Researcher: The target is the SH2 domain of the human tyrosine kinase Lck: WFFKNLSRKDAERQLLAPGNTHGSFLIRESESTAGSFSLSVRDFDQNQGEVVKHYKIRNLDNGGFYISPRITFPGLHELVRHYTNASDGLCTRLSRPC

The starting design is a 63-residue minibinder: QSEAARKAREIERLFEETVREIERRGGDERLLRALLEIAGDDDESEYLRKIRELRALLRRVRQ

Modelled complex:
């Protein structure tokens, strides 16, 4: 699920391609903040149909990560596991790596 | 010190303050979802505009 050199637009294109579904996701490097990551997730919007939402993954000084400060993770695998089990502020639960 | 660095610090401060305010109001999941989607925007000007609008809404319904 990790796509180091994938742009926001390329992530949208890949997630919207056949073979993916609602909750398909990937993690990529952030375009706006060097050294940080973004989570891109495919979902369905009642007005626009299939969409991709993007979330900034923030870094902790101790080497951990979070999207919402309500819960932090020691690594990206733990972050993915949590959001696979609950949307917890995201548009949908993560289901399938892209 | 660059103006870009000051903007980045202000953006982070506003995000953290807004999360705390949402939690004080009972942690409304719709407000959190809106904030997290705003925070994923790559355009800093749009980020600042949208987060300021969300914060203004929170002030209006503070009661």
């Amino acid at each position: 699920w990790f796509f180091k050199n994938l742009s926001r637009k390329d992530a949208e294109r890949q997630l919207l391609a056949p073979g993916n579904t609602h909750g398909s996701f990937l993690i990529r490097e952030s375009e706006s903040t060097a050294g940080s990551f973004s989570l891109s997730v495919r979902d369905f919007d009642q007005n626009q149909g299939e969409v991709v939402k993007h979330y900034k993954i923030r870094n902790l000084d101790n080497g951990g990560f979070y999207i919402s400060p309500r819960i932090t993770f020691p690594g990206l695998h733990e972050l993915v596991r949590h959001y696979t089990n609950a949307s917890d502020g995201l548009c949908t639960r993560l289901s399938r790596p892209c | 010190q660059s103006e870009a660095a000051r903007k980045a610090r202000e953006i982070e401060r506003l995000f953290e303050e807004t999360v705390r305010e949402i939690e004080r109001r009972g942690g409304d999941e719709r407000l959190l979802r809106a904030l997290l989607e705003i925070a994923g925007d790559d355009d800093e000007s749009e980020y600042l505009r949208k987060i300021r609008e969300l914060r203004a809404l929170l002030r209006r319904v503070r009661q």

What does the site look like?

Modeller: Binder helix 1 lies against Lck R58, P69 and R70. Helix 2 covers Lck K53, Y55, I67, S68 and G89, and the following loop reaches Lck R8. All structures and binding effects here are predictions, which experiments might contradict. Each mutant is compared with the reference, the best design so far.

Researcher: What do E12→F, L36→M and E37→W do to the binder?

Modeller: They are predicted to be deleterious. Helix 1's E12 and helix 2's E37 form salt bridges with Lck R58 and K53 respectively, while L36 rests against Lck Y55 and I67. The mutant cannot be placed reliably, so blaming the lost charges is an inference.

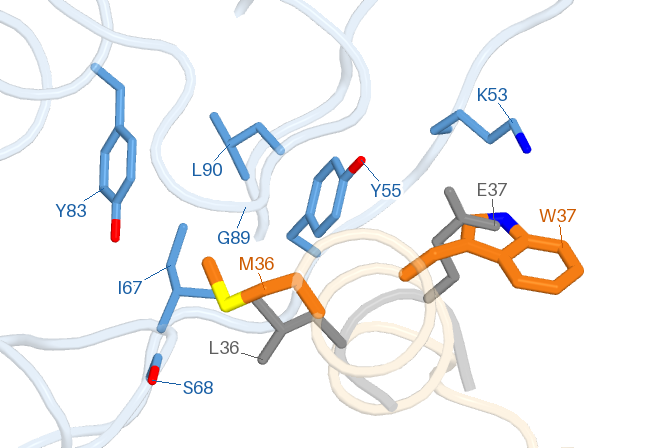
L36→M and E37→W near Lck Y55, K53 and I67, with old side chains gray, new ones orange and target residues blue. Throughout, dashed lines are the polar contacts of just the one model drawn; the text counts only contacts that most of the models share.

Researcher: And E23→Y, L32→N and R33→L?

Modeller: These are predicted to be deleterious too. Binder E23 and L32 originally touch Lck R70, and binder R33 touches Lck G89. The new arrangement is uncertain, though polar asparagine may replace leucine poorly in helix 2.

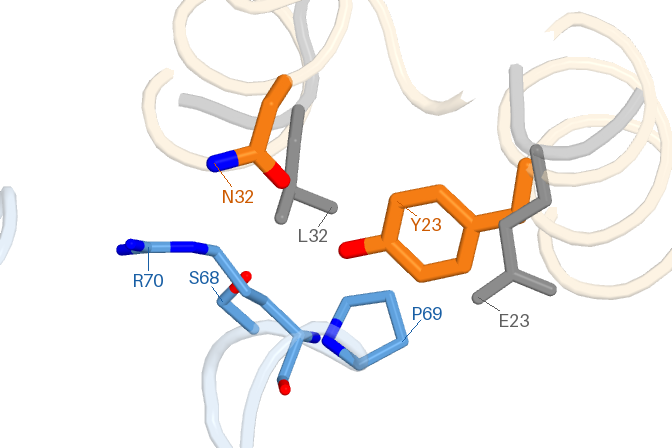
E23→Y and L32→N near Lck S68, P69 and R70, with the old binder overlaid on the new pose.

Researcher: What about A34→E, A56→R and R60→E?

Modeller: The predicted effect is neutral, so the starting design remains the reference. These positions in helices 2 and 3 make no lasting target contact before or after.

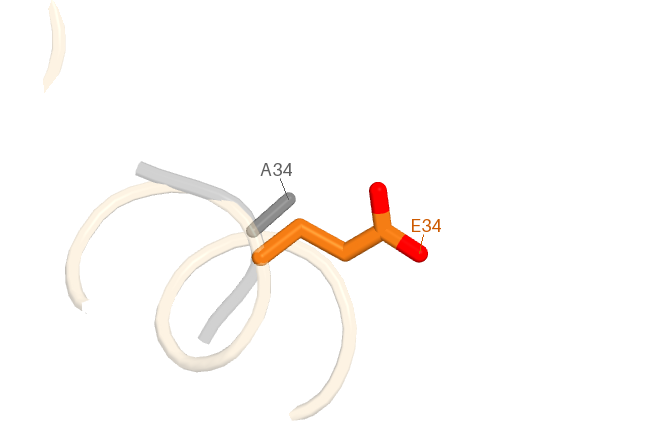
A34→E, with no target residue close enough to draw.

Researcher: A5→E with A39→M?

Modeller: This pair is predicted to be slightly beneficial and becomes the reference. Position 5 in helix 1 stays off the target, and either side chain at 39 only grazes Lck K56 and R58. Binder E44 gains a salt bridge to Lck K56, so the benefit may be indirect.

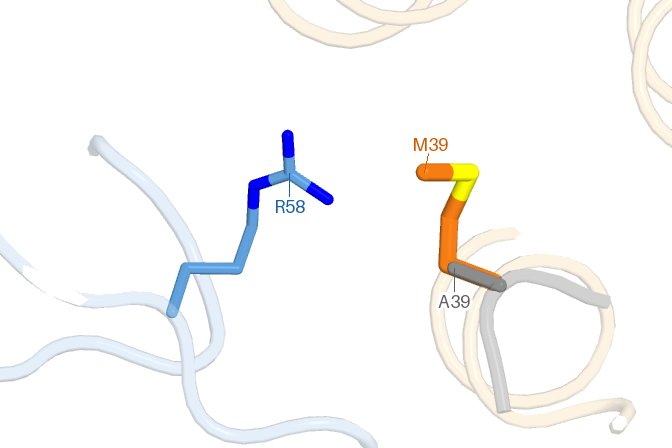
A39→M beside Lck R58.

Researcher: How do E23→Q and R33→H fare?

Modeller: They are predicted to be deleterious. Binder H33 gains a hydrogen bond to Lck Y55, but uncharged Q23 loses the salt bridge that E23 makes with Lck R70 in this reference. Binder E29, L32 and E37 also lose contacts, and together these losses may outweigh the gain.

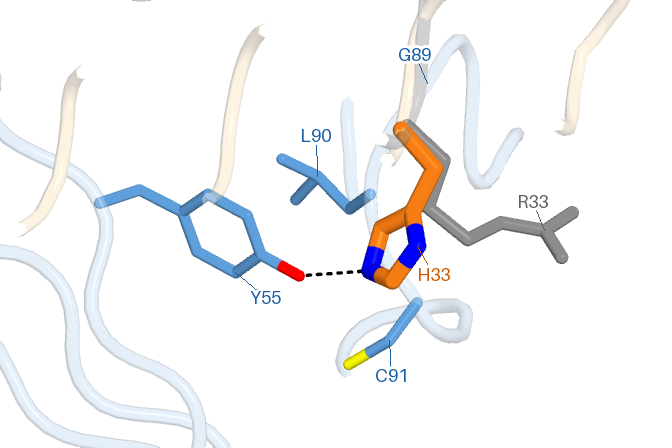
R33→H among Lck Y55, G89, L90 and C91.

Researcher: E29→K, S45→E and R62→N?

Modeller: The prediction is strongly deleterious, with no dependable pose. Helix 2's E29 accepts a hydrogen bond from the backbone of Lck G89, which lysine's side chain cannot do. That is a plausible cause, although the two helix 3 mutations, away from the interface, could contribute.

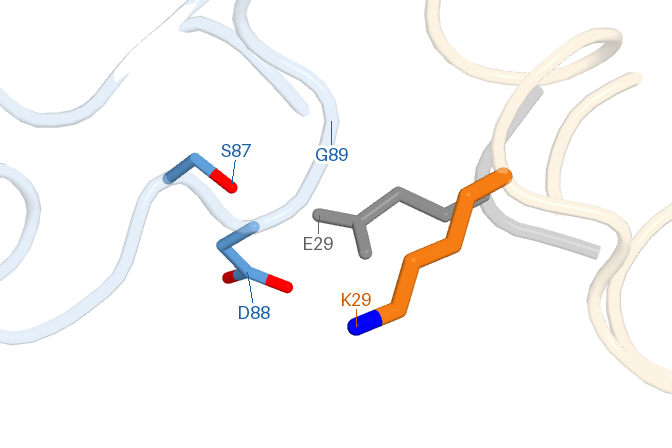
E29→K near Lck S87, D88 and G89.

Researcher: What does G40→D do alone?

Modeller: It is predicted to be deleterious. This loop glycine skims Lck R8, H54, Y55 and K56. The mutant's placement is unresolved, but there may be little room for a side chain here.

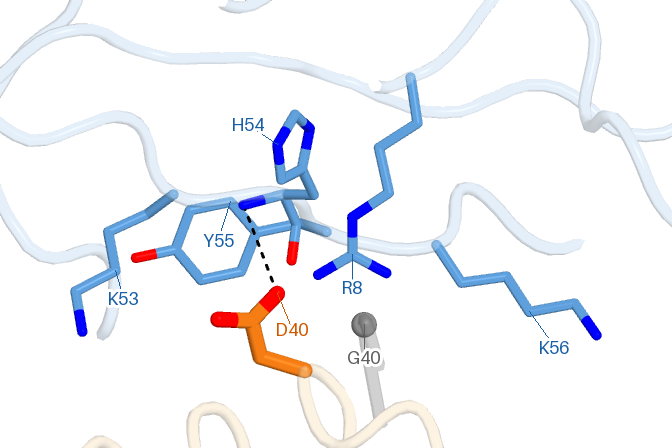
G40→D beside Lck R8, H54, Y55 and K56.

Researcher: And A34→E, M39→A and R60→E?

Modeller: Together they are predicted to be neutral and are not kept. Positions 34 and 60 remain out of contact, and alanine at 39 brushes Lck K56 and R58 as methionine does. Binder D42 trades contact with Lck R8 for Lck R28 and S32, while binder E29 and L32 lose contacts with Lck G89, perhaps balancing out.

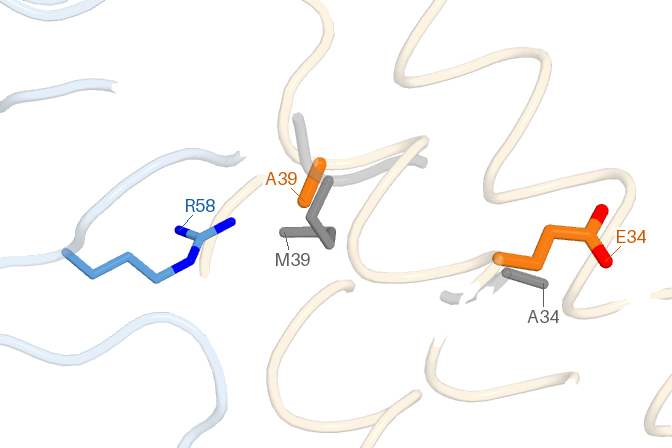
M39→A and A34→E, with Lck R58.

Researcher: What about E16→Y, E37→L and L48→D?

Modeller: This mutant is predicted to be strongly beneficial and becomes the reference. Where E16 hardly reaches the target from helix 1, tyrosine hydrogen-bonds to Lck Y66 and rests on Lck P69. Binder L37 gives up a salt bridge but still lies against Lck K53 and Y55, whose hydrocarbon portions may suit leucine. D48 in helix 3 has no steady contact. In the binder's loop, G40 gains a backbone-to-backbone hydrogen bond with Lck K56, and D41 replaces D42 in pairing with Lck R8. No single mutation can be credited.

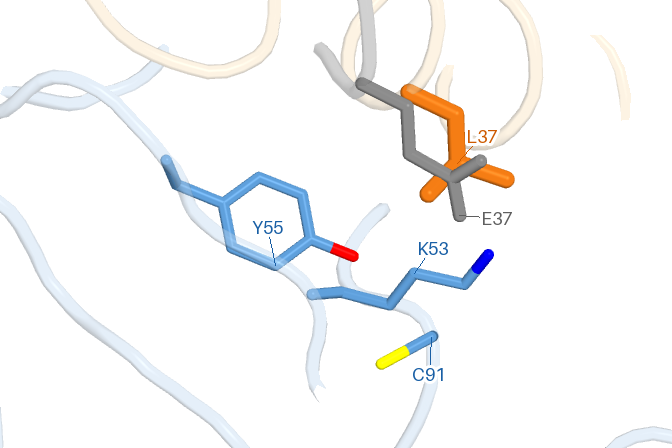
E37→L near Lck K53, Y55 and C91.

Researcher: G40→P with S45→D?

Modeller: That is predicted to be strongly deleterious, and the complex is poorly defined. Proline restricts the backbone and lacks an amide hydrogen, so it probably disrupts the loop's pairing with Lck K56. Binder S45 has no steady contact, but its mutation may also matter.

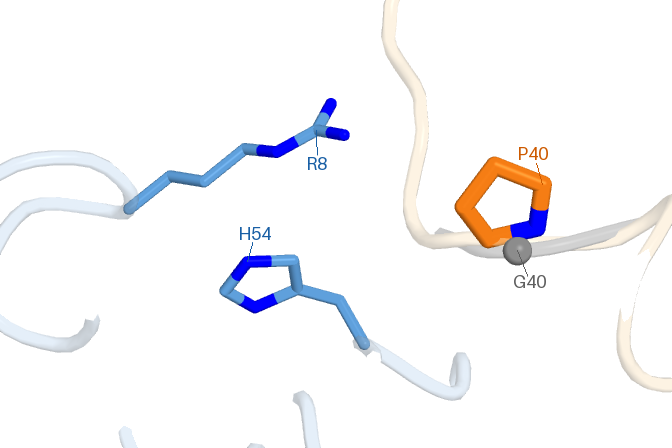
G40→P near Lck R8 and H54.

Researcher: How about V19→F?

Modeller: It is predicted to be slightly beneficial and is carried forward. From helix 1, valine touches Lck P69, while the larger ring also reaches Lck R70, plausibly covering more surface. That arginine also gains a hydrogen bond with the backbone of binder G27 and a salt bridge with binder E29.

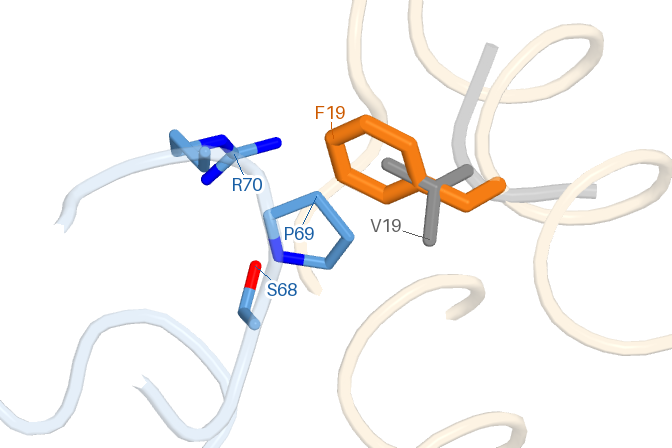
V19→F beside Lck S68, P69 and R70.

Researcher: And L32→Y?

Modeller: This mutation is predicted to be deleterious. Leucine sits against Lck G89, whereas tyrosine leans on Lck R70. The arginine loses its bonds to binder E23 and G27, suggesting that the ring disturbs that polar network.

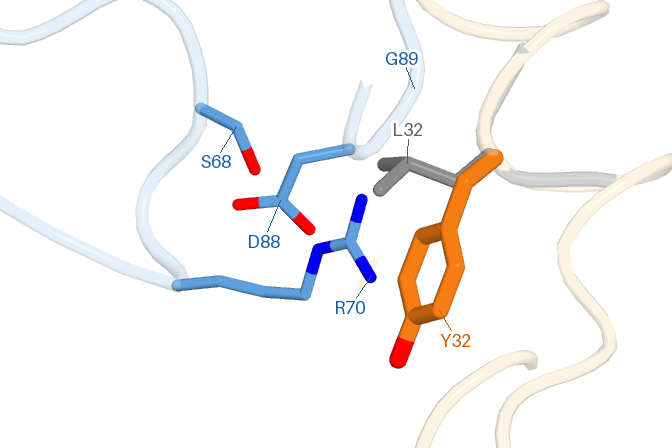
L32→Y among Lck S68, R70, D88 and G89.

Researcher: R13→E, R49→M and R60→E?

Modeller: The predicted effect is deleterious. None of these positions in helices 1 and 3 steadily touches Lck, before or after, and the contacts do not explain the result.

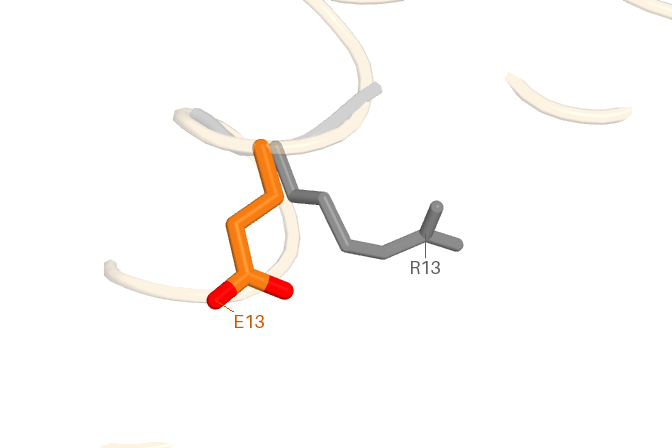
R13→E, with no target residue within drawing range.

Researcher: What happens with A8→K, I11→L and M39→A?

Modeller: They are predicted to be beneficial, and all three enter the reference. Unlike alanine, K8 reaches from helix 1 to hydrogen-bond with Lck T33, though it approaches the positive Lck K56. Binder E12 gains a salt bridge to that same target lysine. Binder L11 makes no steady contact and A39 only grazes Lck R58. The new polar bonds may explain the gain, but no mutation is isolated.

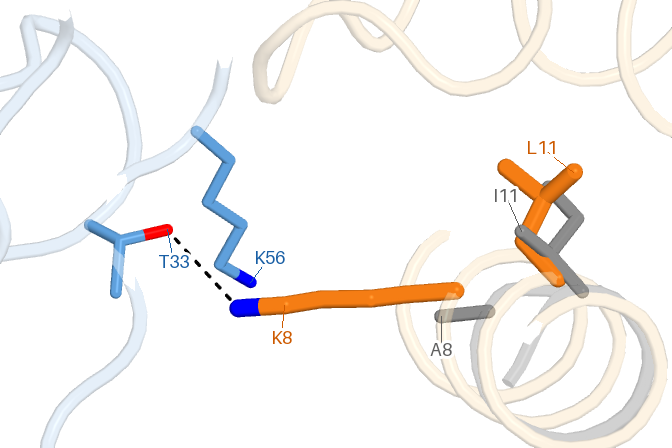
A8→K and I11→L, with Lck T33 and K56.

Researcher: E23→Q, L37→Y and D41→I?

Modeller: These are predicted to be strongly deleterious, leaving no trustworthy pose. The binder's loop residue D41 forms salt bridges with Lck R8 and R28 and a hydrogen bond with Lck S38, none of which isoleucine's side chain can supply. Losing the charge facing Lck R70 and enlarging the residue against Lck Y55 may add to the cost.

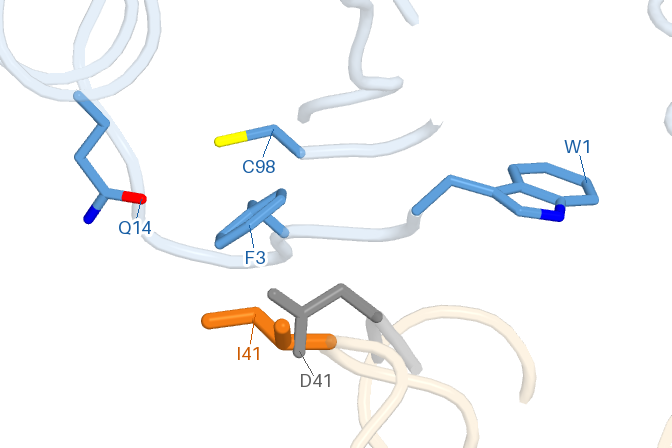
D41→I with Lck W1, F3, Q14 and C98, the old binder overlaid on the new pose.

Researcher: And E12→A, R33→W and L37→W?

Modeller: The combination is predicted to be deleterious. Alanine at 12 loses the salt bridges to Lck K56 and R58. Binder W33 only brushes Lck G89 and L90, where arginine sits snugly. Binder W37 gains a backbone hydrogen bond to Lck K53 but leaves Lck Y55. Any of these losses could be responsible.

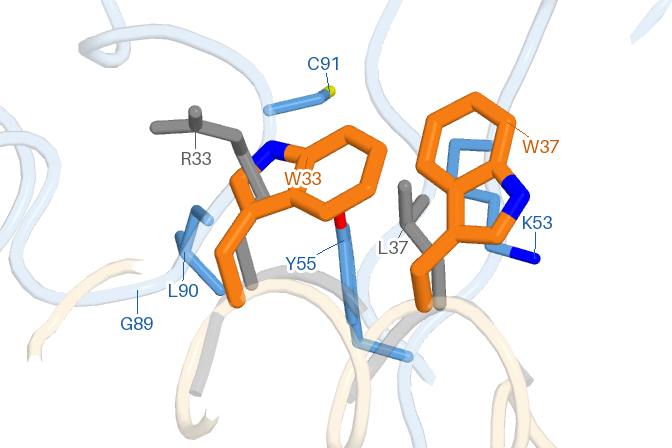
L37→W and R33→W near Lck K53, Y55, G89, L90 and C91.

Researcher: Which design is best overall?

Modeller: The one carrying A5→E, A8→K, I11→L, E16→Y, V19→F, E37→L and L48→D, with position 39 back to alanine. Its interface is confidently modelled, and the mutations together are predicted to be strongly beneficial relative to the start. Its sequence is: QSEAERKKRELERLFYETFREIERRGGDERLLRALLLIAGDDDESEYDRKIRELRALLRRVRQ

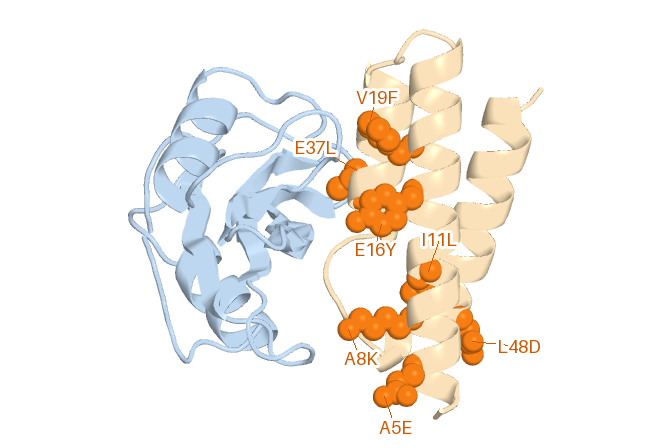
The final complex, with Lck pale blue, the binder pale orange and side chains that differ from the start as orange spheres.

Researcher: So what does this target want from a binder?

Modeller: The predictions favor acidic side chains facing its positive charges: binder D41 at Lck R8 and R28, binder E12 at Lck K56 and R58, and binder E23 and E29 at Lck R70. They favor aromatic rings at binder positions 16 and 19 over Lck P69, leucines at binder 32, 36 and 37 across Lck G89 and Y55, and glycine at binder 40 for backbone pairing with Lck K56.

They disfavor replacing that glycine or binder R33, removing those acids, and putting large rings at 32 or 37. Only positions 19, 32 and 40 have evidence from single mutations, so the other preferences are inferred from contacts and combined changes.